# Designing a minibinder against a Neocallimastix flavoprotein

The target is a flavoprotein from the fungus Neocallimastix, or possibly one domain of it.

Target sequence: MSLKDSRKIVITYSRADENYPSVQLEVGNTERLGDMIIEYTHADKHHIEPAKPYPKGYKQCCDQALEEKNQGARPAVANQLENLDNYDTIFFGYPIWWGDLPMPAYTFIEKLNFEGKTVIPFCTHEGSGNSNTFNSLKRKMKGAKFLKGIEIQGNRVDGSKEMVNKWLSAIGF

The starting binder, 74 residues long: NKLSDEEYEKLYQELLELGRKKIKEGLYKGGVPSPNQIVALAKKYIKENKIKIPEKQAYRLFKEVWDKLLEENQ

Computed backbone of the complex, before any changes:
Amino acid sequence: MSLKDSRKIVITYSRADENYPSVQLEVGNTERLGDMIIEYTHADKHHIEPAKPYPKGYKQCCDQALEEKNQGARPAVANQLENLDNYDTIFFGYPIWWGDLPMPAYTFIEKLNFEGKTVIPFCTHEGSGNSNTFNSLKRKMKGAKFLKGIEIQGNRVDGSKEMVNKWLSAIGF
Amino acid sequence: NKLSDEEYEKLYQELLELGRKKIKEGLYKGGVPSPNQIVALAKKYIKENKIKIPEKQAYRLFKEVWDKLLEENQ
């Protein structure tokens, strides 16, 4: 089965509200990137929703994110999927928080089995790239086949549709 | 093993001064580095100077540096 004919989903954690470098977002950067992938591939959409929203202020969100990371926390997810049985191809997207995945993304991943799935990671960042988190995903998503992911600076997402489409075409869509 | 209080304070001051220099050079769109940019800057410095610091202690230090740079640039 080709990638084009596979059953596809874009799973994203993303945070709206106040973001670096001092912007207020109605829709988070990573979610808007995921929407470009959906537009091109016609994949299903699943946005990971933490059970408790992060603070709307950027500083307060960053403080909470670091504390969660240091504690190894797994904050609850309100809309967890029970399994991935309906999908062959998983786009998995998140912002880079303190050089890592946001902790709710770990909550979501750790409850699922990725064996035999094709996984395509994507992330938004503020200039650090993916901070080796695509390798963190490989360690967490045992038995998955990974294709080349994409990393896009958050403030450049809206101008990136052509680059995103080229990337999707190059990996087989 | 954790850095001693003396070693920690020295690294804090070194990273803080490095961050101040990068801000003065105009390298950050928000006027200050993001947390990811602090992590990247600090990890590069730590690696280049062969400093051994446990991850949890390092990230607490990165946050203290970030907090101070934010305070100084408000």

The site on the target combines loops carrying Tyr20, Pro21, Ile96 to Gly99 and Glu126 to Ser128 with a helical face running from Tyr58 to Asn70. Nothing here is measured: all structures and binding effects are model predictions.

Each variant is built on the best design so far and compared with it. Mutated residues always belong to the binder, and target residues are labelled as such.

## The helices around target Trp98

The first variant puts leucine in place of Pro35, which rests on target Cys62 and Trp98, and phenylalanine in place of Lys63, which lies against target Leu66 and Trp98 and forms a salt bridge with target Asp63. It is a poorer predicted binder. Both new residues touch target Trp98, but the salt bridge disappears and the binder shifts, breaking the backbone hydrogen bonds from its Gly30 and Val32 to target Tyr20. The added bulk may displace it.

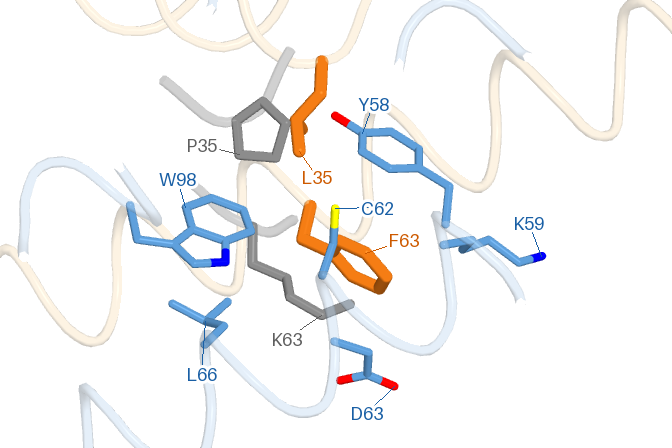
Phenylalanine in place of Lys63 and leucine in place of Pro35 near target Cys62, Asp63 and Trp98, with old side chains gray, new ones orange and target residues blue. In every panel, a dashed line is a polar contact in that particular model; the text goes by what most predictions agree on, which may be fewer bonds.

Next come phenylalanine in place of Glu55, Tyr59 and Trp66, and valine in place of Lys63. Glu55 pairs with target Lys69, and the other three all contact target Trp98. Computed binding goes down sharply. The model finds no reliable placement, perhaps because helix 3 loses charge pairing and changes shape at once.

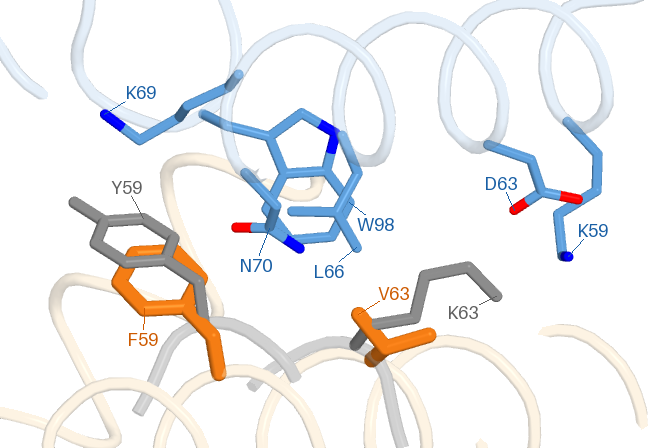
Valine in place of Lys63 and phenylalanine in place of Tyr59, with target Asp63, Leu66, Lys69 and Trp98.

Tyrosine in place of Phe62, which only grazes target Trp98, comes with glutamine in place of Lys63, the partner of target Asp63. The prediction is essentially unchanged. Tyr62 stays peripheral, while Gln63 hydrogen-bonds to target Asp63, suggesting that a neutral polar group can substitute for the charge.

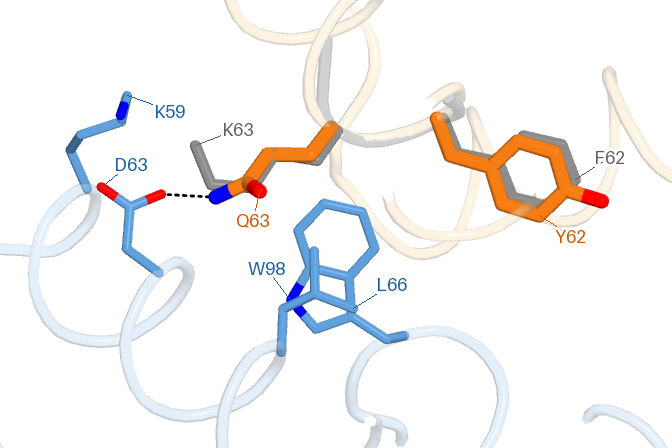
Glutamine in place of Lys63 and tyrosine in place of Phe62, with target Asp63, Leu66 and Trp98.

Another variant has isoleucine in place of Val32, whose backbone bonds to target Tyr20, and threonine in place of the peripheral Phe62. It underperforms badly in silico. The backbone bond survives, Thr62 makes no lasting target contact, and binder Glu55 loses its salt bridge. These changes hardly explain so large a drop; Phe62 may support the binder's own fold.

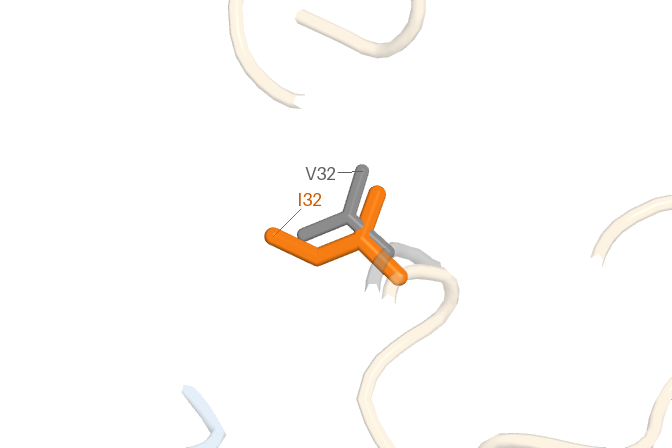
Isoleucine in place of Val32, with no target residue close enough to draw.

## Helix 2 and its surroundings

Binder Asn36 hydrogen-bonds to target Glu126 and to the backbone of target Ile96, Trp98 and Gly99, while Ala40 has no steady contact. With serine in place of Asn36 and valine in place of Ala40, the design comes out ahead in the prediction and becomes the best design so far. Ser36 keeps the backbone bonds, though not the one to target Glu126, and Val40 reaches target Ser128. A compact hydroxyl and extra packing may both help, but their shares are unknown.

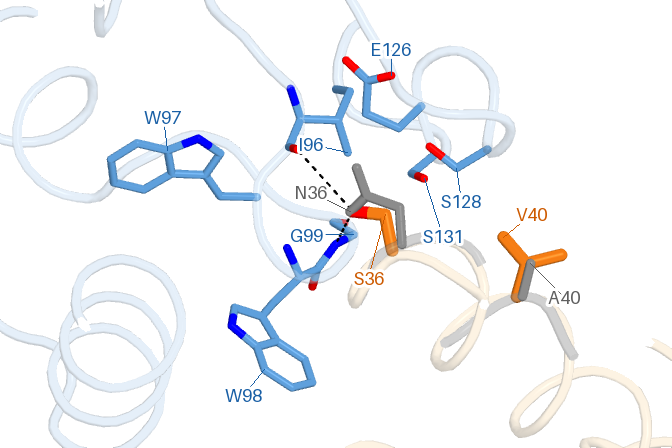
Serine in place of Asn36 and valine in place of Ala40, with target Ile96, Trp98, Gly99 and Ser128.

The following variant carries phenylalanine in place of Lys29, glutamate in place of Pro33, tyrosine in place of Gln37 and aspartate in place of Glu55. Gln37 bonds to the backbone of target Glu126; Lys29 and Pro33 brush target Tyr20, and Glu55 brushes target Lys69. The combination is computed to be strongly unfavorable. Glu33 lands beside the like-charged target Glu126, Tyr37 loses the hydrogen bond, and binder Val32 lets go of target Tyr20. Repulsion and a rearranged loop are plausible causes.

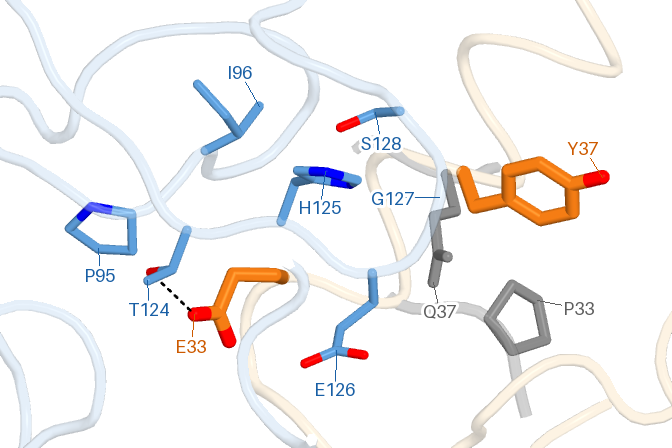
Glutamate in place of Pro33 and tyrosine in place of Gln37 near target Thr124, Glu126 and Gly127, with the old binder laid onto the new pose.

Isoleucine in place of Ser36, which bonds to the target backbone, is tried with histidine in place of Lys56, lysine in place of Phe62 and threonine in place of Asp67. Lys56 and Phe62 skim target Asn70 and Trp98 respectively, and Asp67 pairs with target Lys59. This is a far poorer predicted binder. No dependable pose emerges. Isoleucine's inability to form side-chain hydrogen bonds is one suspect, and the lost ring at 62 another.

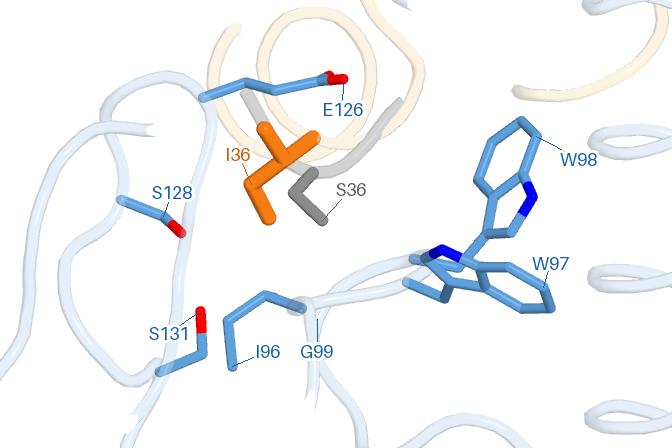
Isoleucine in place of Ser36, with target Ile96, Trp98, Gly99 and Glu126.

## The helical face and the Tyr20 loop

Binder Lys63 and Asp67 pair with target Asp63 and Lys59 respectively, but each also sits near a like charge. Histidine in place of Lys63 and lysine in place of Asp67 leave computed binding about level. His63 hydrogen-bonds to target Asp63 and preserves the packing, while Lys67 makes little contact. Lost attraction and relieved repulsion may cancel.

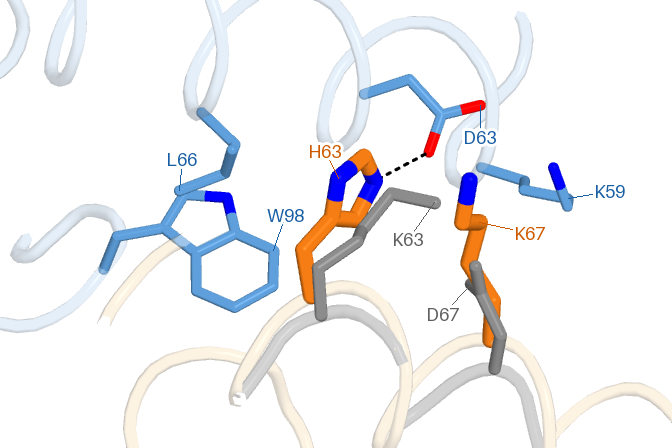
Histidine in place of Lys63 and lysine in place of Asp67, with target Lys59, Asp63, Leu66 and Trp98.

Phenylalanine in place of Tyr8 and Tyr59 is combined with leucine in place of Lys29 and isoleucine in place of Lys52. Tyr8 and Lys52 lack steady target contacts, Lys29 skims target Tyr20, Pro21 and Asn155, and Tyr59 lies on target Leu66 and Lys69. The variant outperforms in silico and is now the best design so far. Leu29 settles on target Pro21 and Asn155, Phe59 also reaches target Trp98, and binder Ser34 gains a bond to the backbone of target Glu126. Better nonpolar packing is a likely reason, although Phe8 and Ile52 could act through the fold.

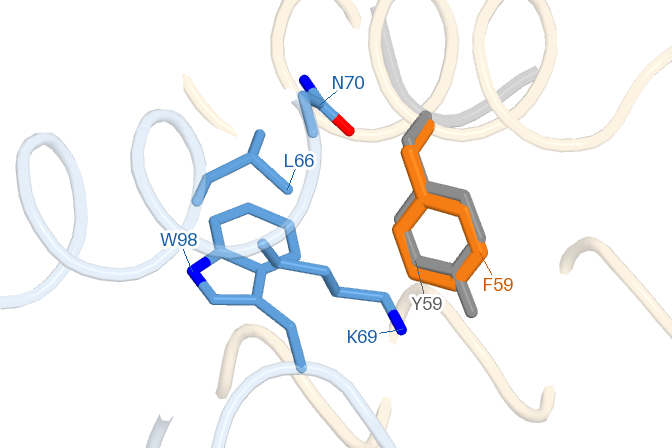
Phenylalanine in place of Tyr59, with target Leu66, Lys69, Asn70 and Trp98.

Then come tyrosine in place of Gly30, whose backbone bonds to target Tyr20, and tryptophan in place of Val39, which touches target Trp98. The design falls far behind in the prediction. Both rings find contacts, but the backbone bond goes, and binder Leu29 and Phe59 leave target Pro21 and Trp98 respectively. The larger side chains probably crowd out a good fit.

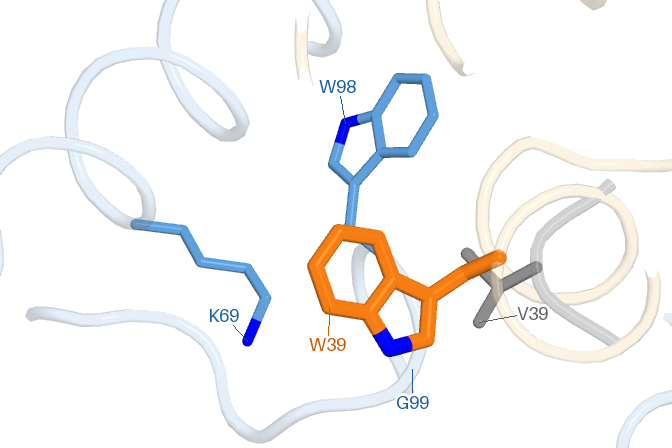
Tryptophan in place of Val39, with target Lys69, Trp98 and Gly99.

Binder Trp66 spans target Lys59, Cys62 and Trp98, and Asp67 pairs with that lysine. Phenylalanine in place of Trp66 with glutamate in place of Asp67 is computed to be unfavorable. Glu67 keeps the salt bridge, but Phe66 no longer reaches target Lys59, and binder Glu55 loses target Lys69. The smaller ring may cover this patch less well.

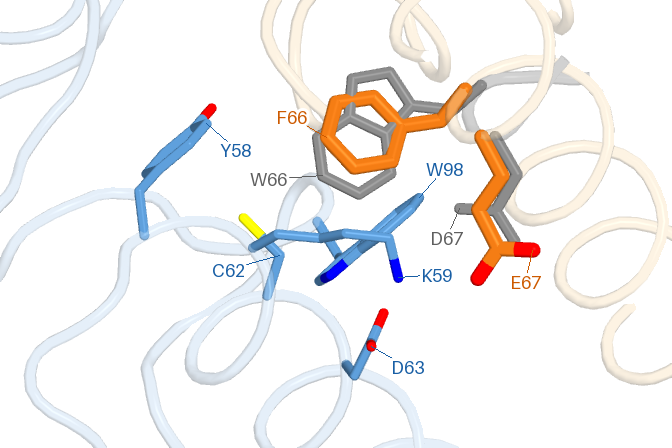
Phenylalanine in place of Trp66 and glutamate in place of Asp67, with target Lys59, Cys62 and Trp98.

## Polar anchors and the rim

Arginine in place of Lys2 and asparagine in place of Lys22, both without steady target contacts, accompany asparagine in place of Ser36 and glutamate in place of Gln37. Ser36 bonds to the backbone of target Trp98 and Gly99, and Gln37 to target Tyr20 and Glu126. Computed binding holds about steady. Asn36 makes the backbone bonds, and Glu37 keeps the bond to target Tyr20. Serine therefore seems dispensable, hinting that Val40 contributed to the earlier gain.

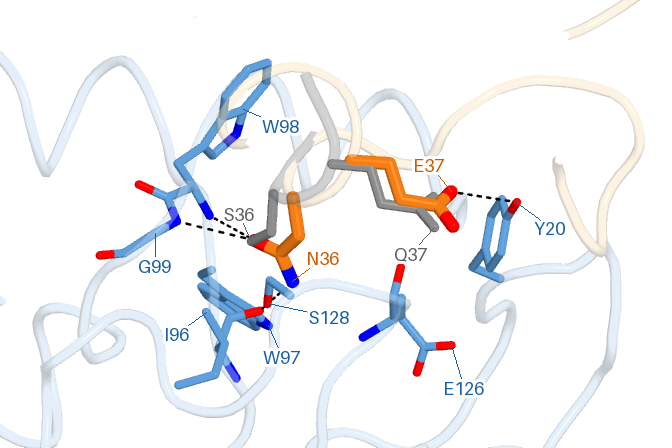
Asparagine in place of Ser36 and glutamate in place of Gln37, with target Tyr20, Trp98, Gly99 and Glu126.

A further variant uses phenylalanine in place of Leu29, valine in place of Phe59, glutamate in place of Asp67 and threonine in place of Leu70. Leu29 touches target Pro21 and Asn155, Phe59 touches target Leu66, Lys69 and Trp98, and the other two contact target Lys59. It underperforms in silico. Phe29 spreads over more surface, but Val59 misses target Trp98, and neither Glu67 nor Thr70 holds target Lys59. The losses along helix 3 seem to outweigh the broader loop contact.

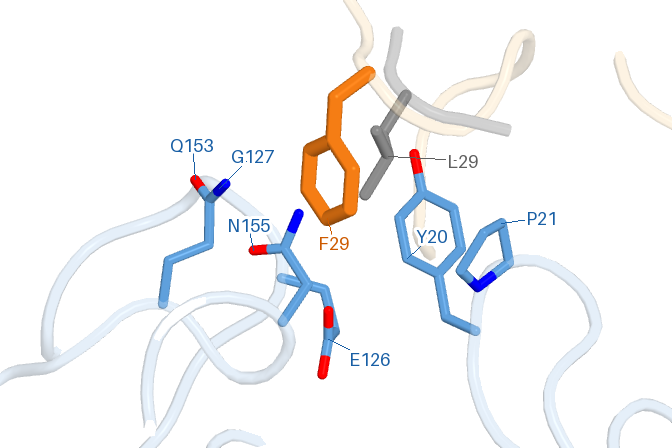
Phenylalanine in place of Leu29, with target Tyr20, Pro21, Gln153 and Asn155.

Phenylalanine in place of Ser36 and aspartate in place of Gln37 alter the hydrogen-bonding pair on helix 2, while tyrosine in place of Phe59 and Lys63 alters two residues lying on target Leu66 and Trp98. Computed binding drops steeply. The tyrosines keep that packing, but Phe36 forms no hydrogen bonds and the shorter Asp37 scarcely reaches the target. Losing these polar anchors is the likeliest cause.

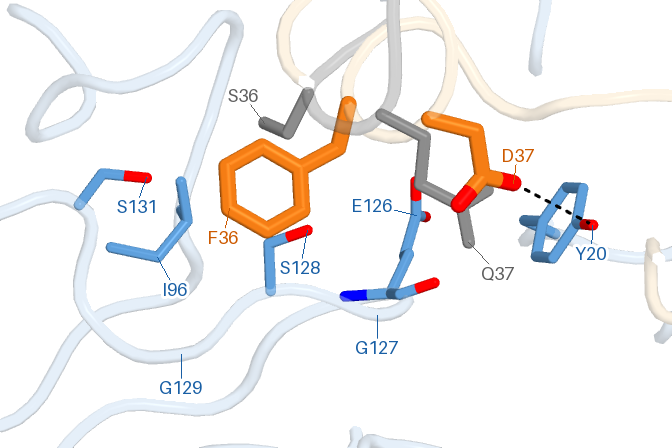
Phenylalanine in place of Ser36 and aspartate in place of Gln37, with target Tyr20, Ile96, Glu126 and Ser128.

Isoleucine in place of Leu29, which sits on target Pro21 and Asn155, is paired with asparagine in place of Phe62, at the edge of target Trp98. The result is a much poorer predicted binder. The model cannot place it with confidence, so contacts offer no explanation. Every variant lacking a ring at 62 fares badly, which suggests a structural role, though none changes that position alone.

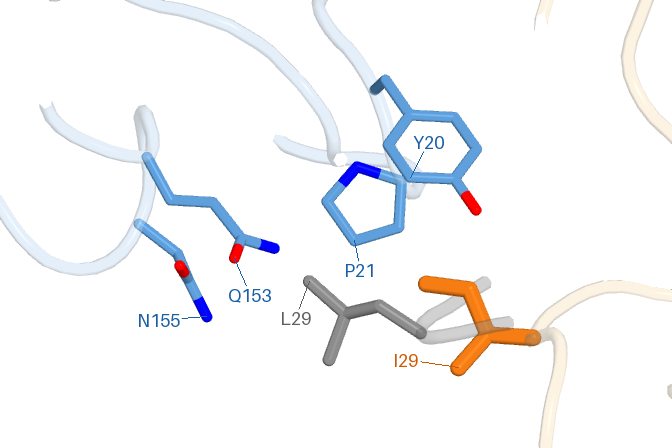
Isoleucine in place of Leu29 near target Tyr20, Pro21 and Asn155, with the variant laid onto the earlier design's pose.

## The assembled interface

The best design overall carries Phe8, Leu29, Ser36, Val40, Ile52 and Phe59. It is a far better predicted binder than the start, with a confidently modelled interface.

Its sequence: NKLSDEEFEKLYQELLELGRKKIKEGLYLGGVPSPSQIVVLAKKYIKENKIIIPEKQAFRLFKEVWDKLLEENQ

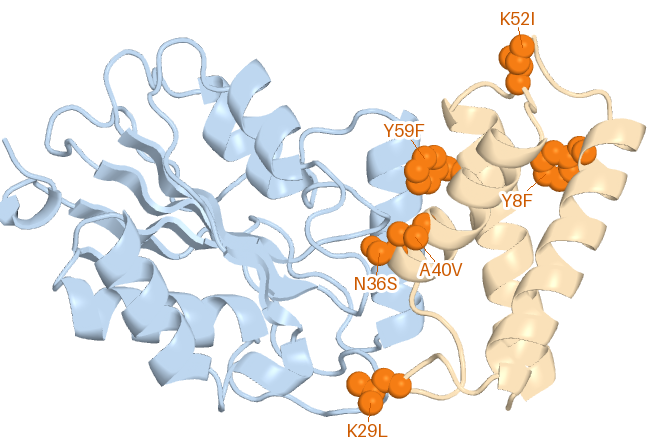
The final complex, with the target pale blue, the binder pale orange and side chains that differ from the start as orange spheres.

## What this target wants

The predictions favor nonpolar packing around target Trp98, supplied by binder Pro35, Val39, Phe59 and Trp66. Beside it, they favor serine or asparagine at binder position 36 for bonding to the target backbone, glutamine or glutamate at 37 for reaching target Tyr20, and valine at 40 against target Ser128. The preferred binder loop has Leu29 on target Pro21, with the Gly30 and Val32 backbones bonded to target Tyr20.

On helix 3, the predictions favor an aromatic ring at 62 and a residue at 63 that can bond to target Asp63, such as lysine, glutamine or histidine. Binder Glu55 pairs with target Lys69, while the salt bridge from binder Asp67 appears expendable.

They disfavor bulk at binder positions 30 and 39, nonpolar residues at 36, an acid at 33 near target Glu126, and smaller side chains at 59 or 66. Because every variant combines mutations, each of these preferences remains an inference.